# Side-chain changes in a minibinder against an archaeal nascent polypeptide-associated complex protein

The site on this archaeal nascent polypeptide-associated complex protein poses a mixed chemical problem. Flexible methionines and branched hydrophobic side chains lie among charged residues and glutamines, spread over helical and strand surfaces. A binder has to cover the nonpolar parts without stranding the polar groups between them. Here a 68-residue, five-stranded minibinder is set against that surface.

Target sequence: MLGRKMSPRALARTLKRMGITVKEIPDATEVTIRTGTEIIVIEEPKIQVMKMQGEEIFQITGKTVRKPLVVEERIEIPDEDVKLVAEQVGCSLEEAEKALIESKGDIAEAIIRLRAEKK

Starting binder: EEEWEYENSFNHRGKDEDGNKYYVETRTYKSKDSDRIRLVMNIYTEDGYIHAEFEDGDVVYAEEKERQ

Predicted structure:
Amino acid sequence: MLGRKMSPRALARTLKRMGITVKEIPDATEVTIRTGTEIIVIEEPKIQVMKMQGEEIFQITGKTVRKPLVVEERIEIPDEDVKLVAEQVGCSLEEAEKALIESKGDIAEAIIRLRAEKK
Amino acid sequence: EEEWEYENSFNHRGKDEDGNKYYVETRTYKSKDSDRIRLVMNIYTEDGYIHAEFEDGDVVYAEEKERQ
Repeated sequence: MLGRKMSPRALARTLKRMGITVKEIPDATEVTIRTGTEIIVIEEPKIQVMKMQGEEIFQITGKTVRKPLVVEERIEIPDEDVKLVAEQVGCSLEEAEKALIESKGDIAEAIIRLRAEKK
Repeated sequence: EEEWEYENSFNHRGKDEDGNKYYVETRTYKSKDSDRIRLVMNIYTEDGYIHAEFEDGDVVYAEEKERQ
């Protein structure tokens, strides 16, 4: 059997004629896979992609963390913050609470959003 | 010396730009010692066979053999 070593460039040219590429995705910081039951995060991954005539196949390795799907629960907003926003803007407590929830508890942002709505 | 654990295989049949048939067998491995990944690829063509090895997307070895 007669074999001959191929250079990386010769290999790449041959693979390209076959519609095949193999590449690394450099500088990836994470891969996130959202499933119907969990979120999978692969941290500081090594990622290789093999493309074969319209299909891409990813090989991924790294530290894997599995998290449940986050069910957004009610953000606890102190009653005094709701009253503060409502007083500053002149809106209902319900409107102030909704704005605070949308602003993740940030009073200044909630006030800005509510004031923008009244322009 | 790095120790490699087999992960998966993927095989594919196709045609090159000239319509010549080829068959590709791949095997993927991950390092037991680090986060490195390895791909071994064997391509069978009408004229012979190509063997290529990749680590982290880089070619680390390749050869071709003509059908005798």

All structures and binding effects described here are predicted by computation, and none is measured in the laboratory. Each mutant is compared with the parent, the best design up to that point. Changes are always in the binder, and target residues are identified as such.

## 1. Positions 22 and 57

This mutant has lysine in place of Tyr22 and proline in place of Gly57. Tyr22, on strand 2, lies against target Met18 and Ile20 and hydrogen-bonds to the Met18 backbone and Gln53. Gly57, in a loop, makes a backbone hydrogen bond to target Gln48.

The mutant is far less likely to bind, by the model. The bonds to Gln53 and Gln48 disappear, as do salt bridges from binder Asp16 and Asp18 to target Arg17. Proline may distort the loop, or lysine's charge may suit its nonpolar surroundings poorly.

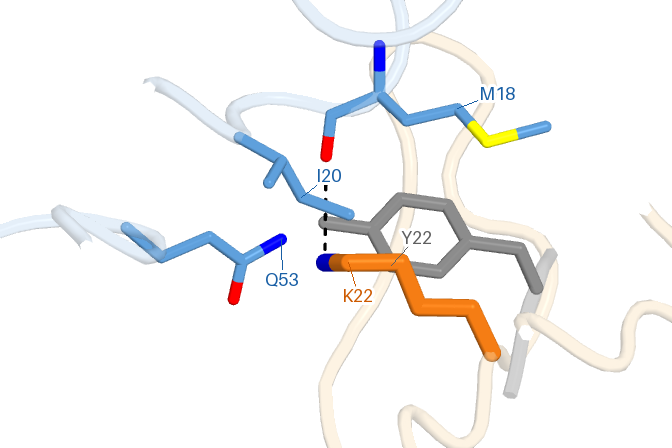
Lysine in place of Tyr22 near target Met18, Ile20 and Gln53, with the old side chain gray, the new one orange and target residues blue. These views use one predicted model apiece and draw its polar contacts as dashes; the description keeps to bonds found in a majority of the models.

## 2. Positions 28 and 56

Phenylalanine goes in place of Thr28, a strand 2 residue resting on target Gln59, and asparagine in place of Asp56, a loop residue that grazes target Glu24, Lys46 and Gln48.

Predicted affinity increases, and this mutant becomes the parent. Phe28 reaches target Ile57 as well as Gln59, while Asn56 remains peripheral. The ring plausibly covers nonpolar surface beyond threonine's reach, although removing a negative charge near Glu24 could also help.

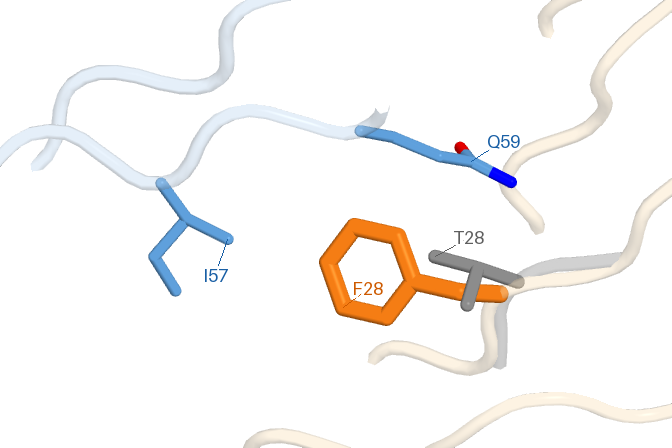
Phenylalanine in place of Thr28, with target Ile57 and Gln59.

## 3. Positions 12 and 17

The changes are glutamine in place of His12, which touches target Met52 from strand 1, and serine in place of Glu17, a loop residue that leans on target Arg17 and bonds to it backbone to backbone.

Predicted affinity is essentially unchanged, so the parent stays. Gln12 still touches Met52. Ser17 gives up the packing but keeps the backbone bond, which needs no particular side chain.

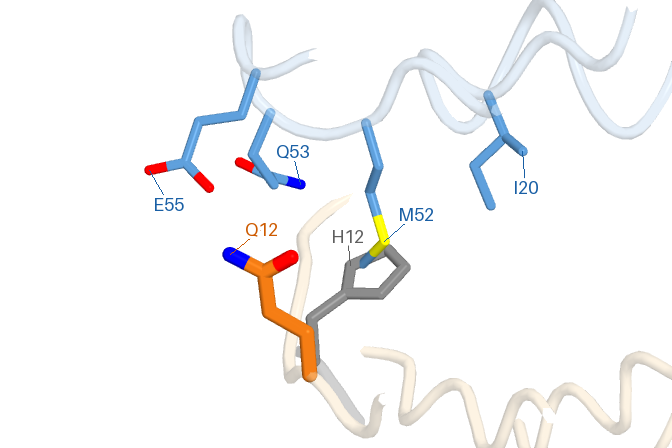
Glutamine in place of His12, with target Met52, Gln53 and Glu55.

## 4. Positions 10 and 26

Alanine stands in place of Phe10, which covers target Met50, Met52 and Ile57 from strand 1. Isoleucine stands in place of Thr26, which meets target Met50 from strand 2.

The mutant is about as likely to bind, by the model, and is set aside. Ala10 scarcely reaches Ile57, but Ile26 contacts both methionines, perhaps making up for the missing ring.

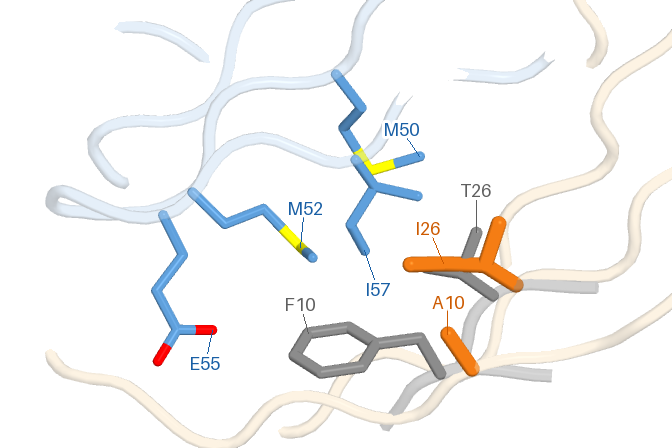
Alanine in place of Phe10 and isoleucine in place of Thr26, with target Met50, Met52 and Ile57.

## 5. Positions 12 and 37

This mutant carries arginine in place of His12, next to target Met52, and leucine in place of Ile37, which sits on strand 3 against target Lys46, Ile47, Gln48, Gln59 and Thr61.

It is a better predicted binder and takes over as parent. Arg12 keeps the Met52 contact and adds a salt bridge to target Glu55, while Leu37 retains isoleucine's partners. Arginine's long stem and charged tip seem well suited to a methionine beside an acid, but leucine's shape may share the credit.

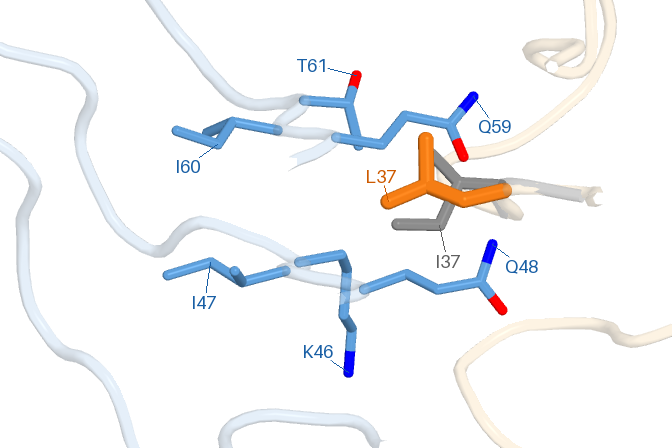
Leucine in place of Ile37, with target Lys46, Ile47, Gln48, Gln59 and Thr61.

## 6. Positions 13 and 54

Methionine is put in place of Arg13, which skims target Met52 and Gln53, and tryptophan in place of Phe54, which presses on target Leu11 and Val22 from strand 4.

Predicted affinity holds steady, and the parent is kept. Met13 stays marginal. Trp54 extends to target Leu15, but binder Met41 loses that same contact, so the larger ring may merely redistribute the packing.

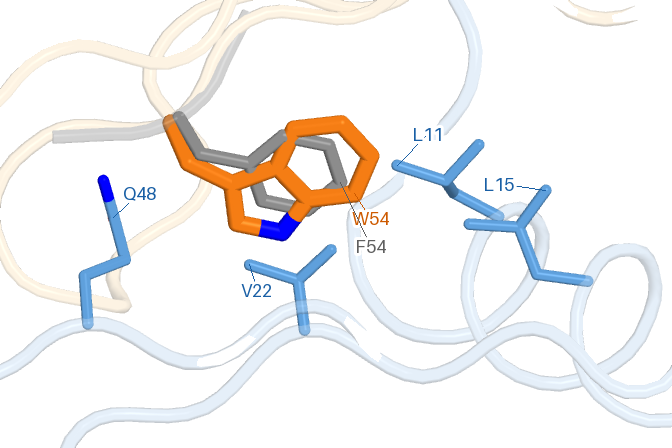
Tryptophan in place of Phe54, with target Leu11, Leu15 and Val22.

## 7. Positions 22 and 55

Here valine is in place of Tyr22 and isoleucine in place of Glu55. The tyrosine now touches target Met52 in addition to Met18, Ile20 and Gln53, whereas Glu55, on strand 4, only brushes target Gln48.

The mutant is a comparable predicted binder and is not adopted. Ile55 remains at the edge, Val22 touches only Met18, and binder Val24 picks up Ile20. The tyrosine's hydrogen bonds appear dispensable when the patch stays covered.

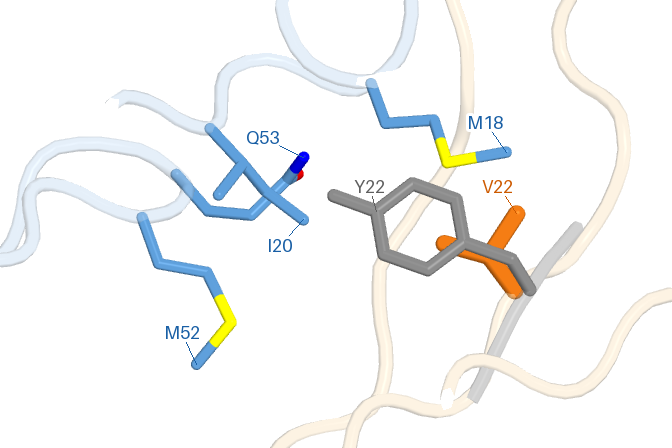
Valine in place of Tyr22, with target Met18, Ile20, Met52 and Gln53.

## 8. Positions 13 and 57

Phenylalanine in place of the peripheral Arg13 is paired with glutamine in place of Gly57, whose backbone bonds to target Gln48.

Predicted affinity decreases, and the parent stands. Phe13 hardly touches the target. Gln57 keeps the backbone bond, meets target Lys23 and hydrogen-bonds to Glu24. However, binder Asn56 loses its own bond to Gln48, and Leu37 loses Ile47 and Gln48. A side chain at 57 may disturb its neighbors, though Phe13 cannot be excluded.

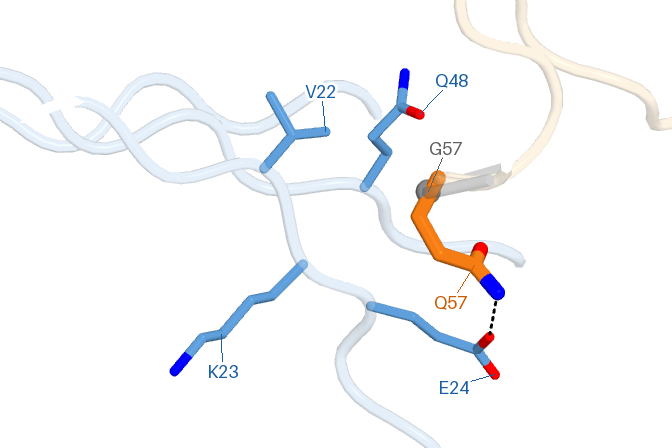
Glutamine in place of Gly57, with target Lys23, Glu24 and Gln48.

## 9. Positions 22 and 54

Glutamate is introduced in place of both Tyr22, which covers target Met18, Ile20 and Met52, and Phe54, which covers target Leu11 and Val22.

This is a far poorer predicted binder and is discarded. The model cannot place it on the target with confidence, so its contacts are unknown. Burying carboxylates against hydrophobic patches is probably costly, and either change could be responsible.

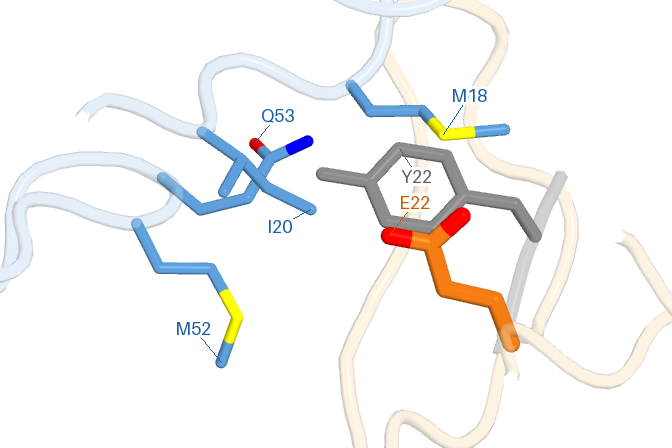
Glutamate in place of Tyr22, with target Met18, Ile20, Met52 and Gln53.

## 10. Positions 12 and 63

The mutant has isoleucine in place of Arg12, the partner of target Met52 and Glu55, and arginine in place of Glu63, which lightly touches target Arg4, Lys5 and Met6 from strand 5.

By the model it is less likely to bind, and the parent remains. Ile12 keeps Met52 but cannot form the salt bridge, and binder Lys15 loses its backbone bond to target Gln53. Arg63 bonds to the backbone of target Leu2, yet brings positive charge to an already basic segment. Both charge changes could contribute.

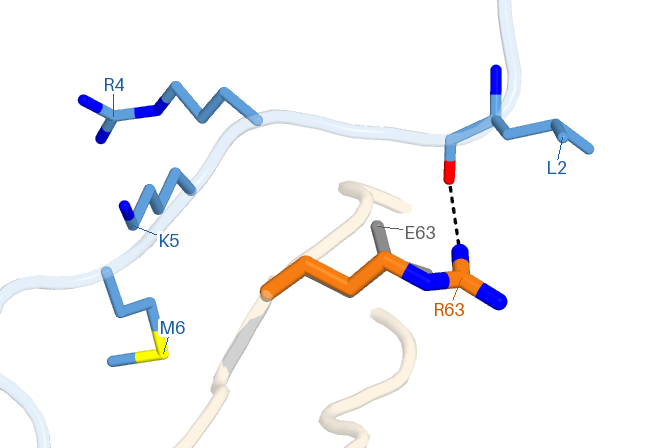
Arginine in place of Glu63, with target Leu2, Arg4, Lys5 and Met6.

## 11. Positions 17 and 66

Leucine goes in place of Glu17, beside target Arg17, and phenylalanine in place of Glu66, a strand 5 residue with no persistent target contact.

Predicted affinity stays level, as the parent does. Leu17 preserves both the packing and the backbone bond, and Phe66 finds no partner. Added hydrophobic bulk seems to offer little without new surface to cover.

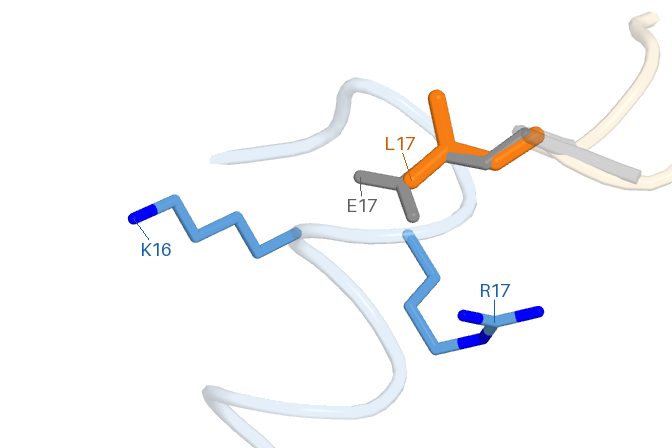
Leucine in place of Glu17, with target Lys16 and Arg17.

## 12. Positions 28 and 30

Both changes fall on strand 2: tyrosine in place of Phe28, which lies on target Ile57 and Gln59, and arginine in place of Lys30, which just reaches target Gln59 and Thr61.

The mutant is no more or less likely to bind, by the model, and is not retained. Tyr28 keeps the ring's contacts. Arg30 hydrogen-bonds to target Thr61 and the Ile60 backbone, gains that may be offset by giving up bonds to water.

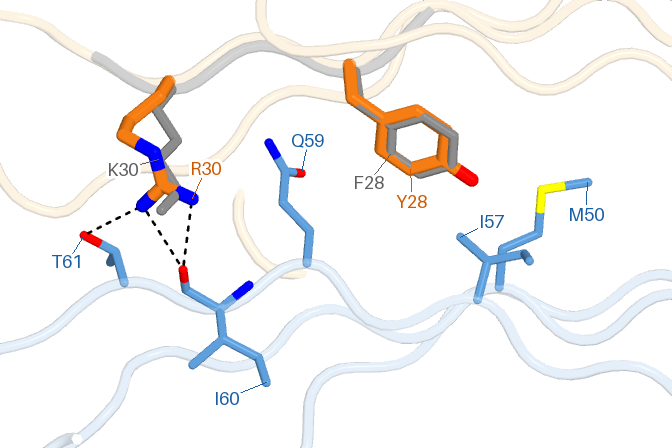
Tyrosine in place of Phe28 and arginine in place of Lys30, with target Ile57, Gln59, Ile60 and Thr61.

## 13. Positions 12 and 22

Lysine appears in place of Arg12, which pairs with target Glu55, and isoleucine in place of Tyr22, on the patch around target Met18.

The result is a similar predicted binder, and the parent is unchanged. Lys12 maintains the salt bridge and the contact with target Met52, suggesting that either long cation serves. Ile22, like valine, touches only Met18.

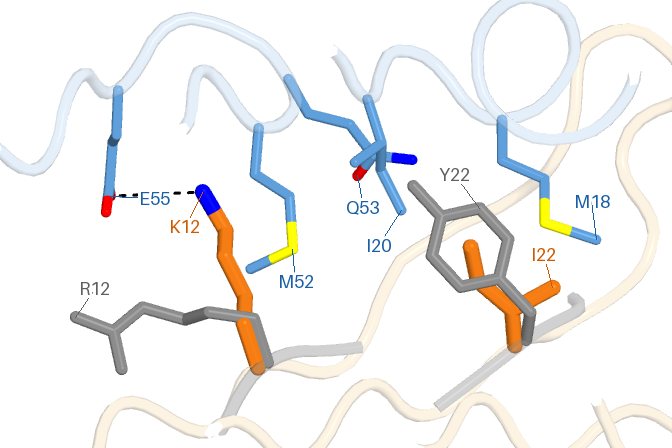
Isoleucine in place of Tyr22 and lysine in place of Arg12, with target Met18, Ile20, Met52 and Glu55.

## 14. Positions 7 and 17

This mutant has serine in place of Glu7, which hydrogen-bonds to target Gln59 from strand 1, and asparagine in place of Glu17, against target Arg17.

Predicted affinity barely moves, so the parent continues. Ser7 loses the hydrogen bond, which apparently contributes little, and Asn17 reproduces glutamate's contacts.

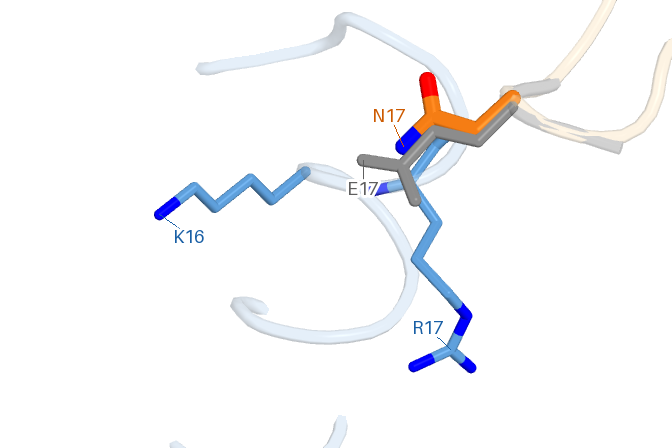
Asparagine in place of Glu17, with target Lys16 and Arg17.

## 15. Positions 7 and 64

Glutamine in place of Glu7, the partner of target Gln59, accompanies aspartate in place of Glu64. That strand 5 residue rests on target Met6 and bonds backbone to backbone with Arg4.

The model finds binding about equally likely, and the parent is kept. Gln7 has no lasting contact. Asp64 preserves both interactions and adds a salt bridge to Arg4, so the polar loss and gain may cancel, or both may be minor.

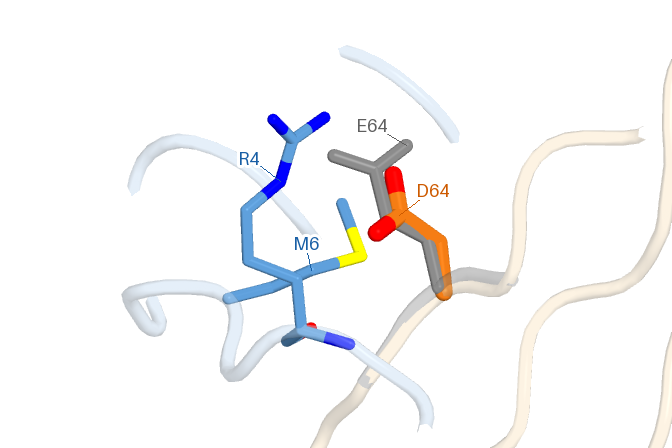
Aspartate in place of Glu64, with target Arg4 and Met6.

## 16. Positions 10 and 65

Isoleucine stands in place of Phe10, now against target Met50, Glu55 and Ile57, and leucine in place of Lys65, which lies along target Leu2 and Gly3 from strand 5.

Predicted affinity decreases sharply, and the mutant is dropped. No reliable bound arrangement emerges, so contacts cannot explain the result. Alanine at 10 is tolerated alongside Ile26 in mutant 4, so losing the ring need not be the whole cause.

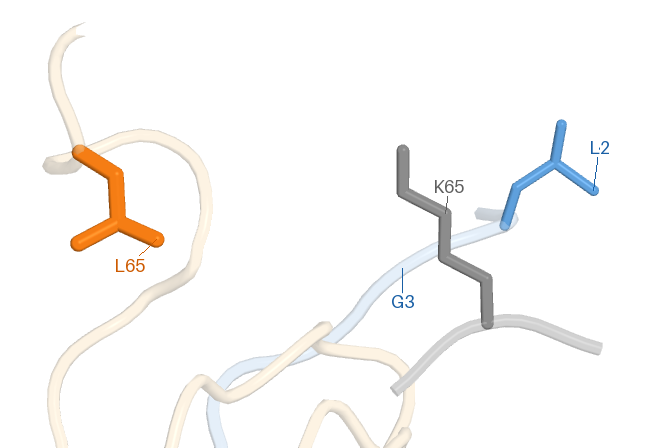
Leucine in place of Lys65 near target Leu2 and Gly3, with the mutant laid onto the parent's pose.

## 17. Positions 35 and 59

The changes are glutamate in place of Asp35, a loop residue against target Lys46, and alanine in place of Val59, which meets the target's helical Pro8 and Leu11 from strand 5.

The mutant is an equivalent predicted binder and is not carried forward. Both new side chains make only glancing contact. Binder Phe54 gains target Leu15 and binder Glu17 forms a salt bridge with target Arg17, possibly compensating.

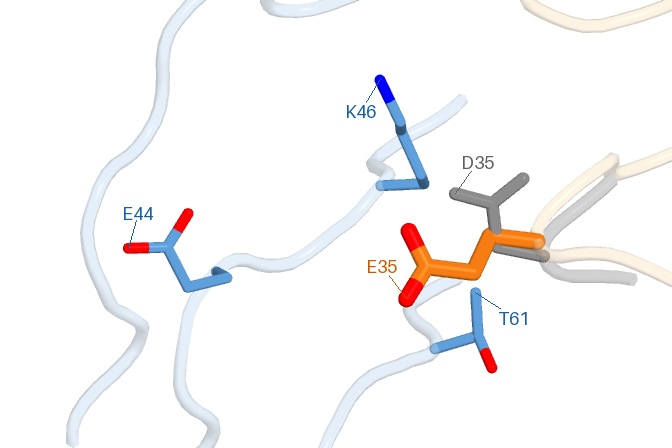
Glutamate in place of Asp35, with target Glu44, Lys46 and Thr61.

## 18. Positions 7 and 37

Leucine goes in place of Glu7, which bonds to target Gln59, and alanine in place of Leu37, which spans target Lys46, Ile47, Gln48, Gln59 and Thr61.

This mutant is a poorer predicted binder, leaving the parent in place. Leu7 settles on Gln59 and Thr61, but Ala37 keeps only Lys46 and Gln48. Binder Phe28 also loses target Ile57, and Tyr29 its backbone bond to Gln59. Since position 7 accepts other changes, lost bulk at 37 is the likelier cause.

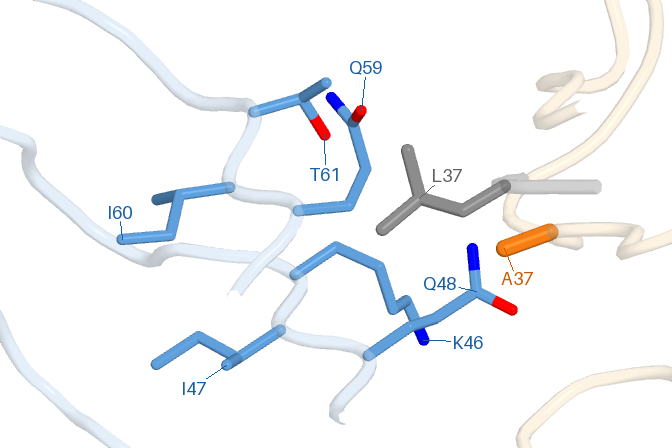
Alanine in place of Leu37, with target Lys46, Ile47, Gln48, Gln59 and Thr61.

## 19. Positions 17 and 38

Phenylalanine is in place of Glu17, next to target Arg17, and serine in place of Arg38, a strand 3 residue that skirts target Gln48 and Gln59.

Predicted affinity shows no real change, and the parent stays. Phe17 keeps the backbone bond and adds target Lys16, while Ser38 makes a backbone bond to Gln59. The constant feature at 17 is its backbone bond, which may explain why such different side chains fit.

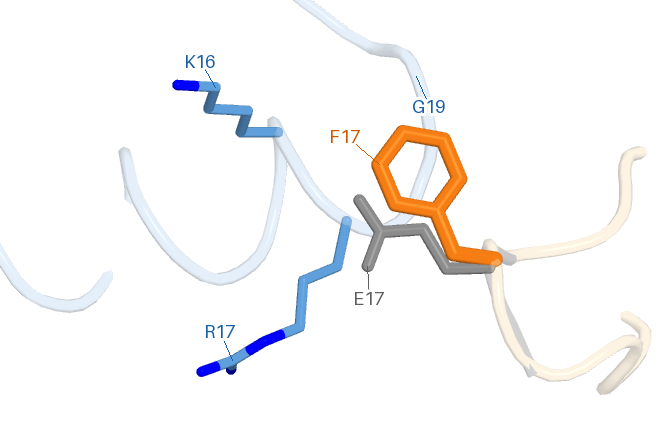
Phenylalanine in place of Glu17, with target Lys16 and Arg17.

## The best design and what the target favors

Mutant 5 is the best overall, combining Phe28 and Asn56 with Arg12 and Leu37. It is a far better predicted binder than the starting design, and its interface is modelled with confidence.

Final binder: EEEWEYENSFNRRGKDEDGNKYYVETRFYKSKDSDRLRLVMNIYTEDGYIHAEFENGDVVYAEEKERQ

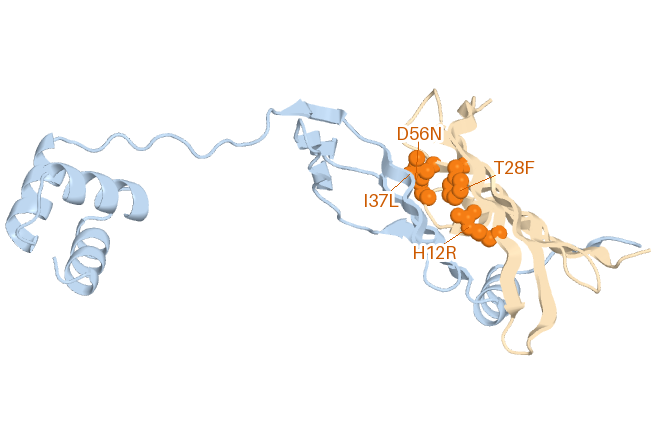
The final complex, with the target pale blue, the binder pale orange and side chains that differ from the start as orange spheres.

Because every mutant carries two changes, preferences at single positions are inferences. The predictions favor an aromatic ring at binder position 28, over target Ile57 and Gln59, and leucine-sized bulk at 37, between target Lys46 and Thr61. At 12 they favor arginine or lysine, able to lie on target Met52 and pair with Glu55. Position 54 suits a large aromatic against target Leu11 and Val22, and 22 accepts tyrosine, valine or isoleucine against target Met18.

Backbone bonds from binder positions 17, 56, 57, 62 and 64 hold the edges of the modelled interface, and the side chains at 7 and 17 can vary considerably. The predictions argue against charge at 22 or 54, replacing Gly57, shrinking Leu37, and combining Ile12 with Arg63 or Ile10 with Leu65. Extra peripheral contacts bring little predicted benefit.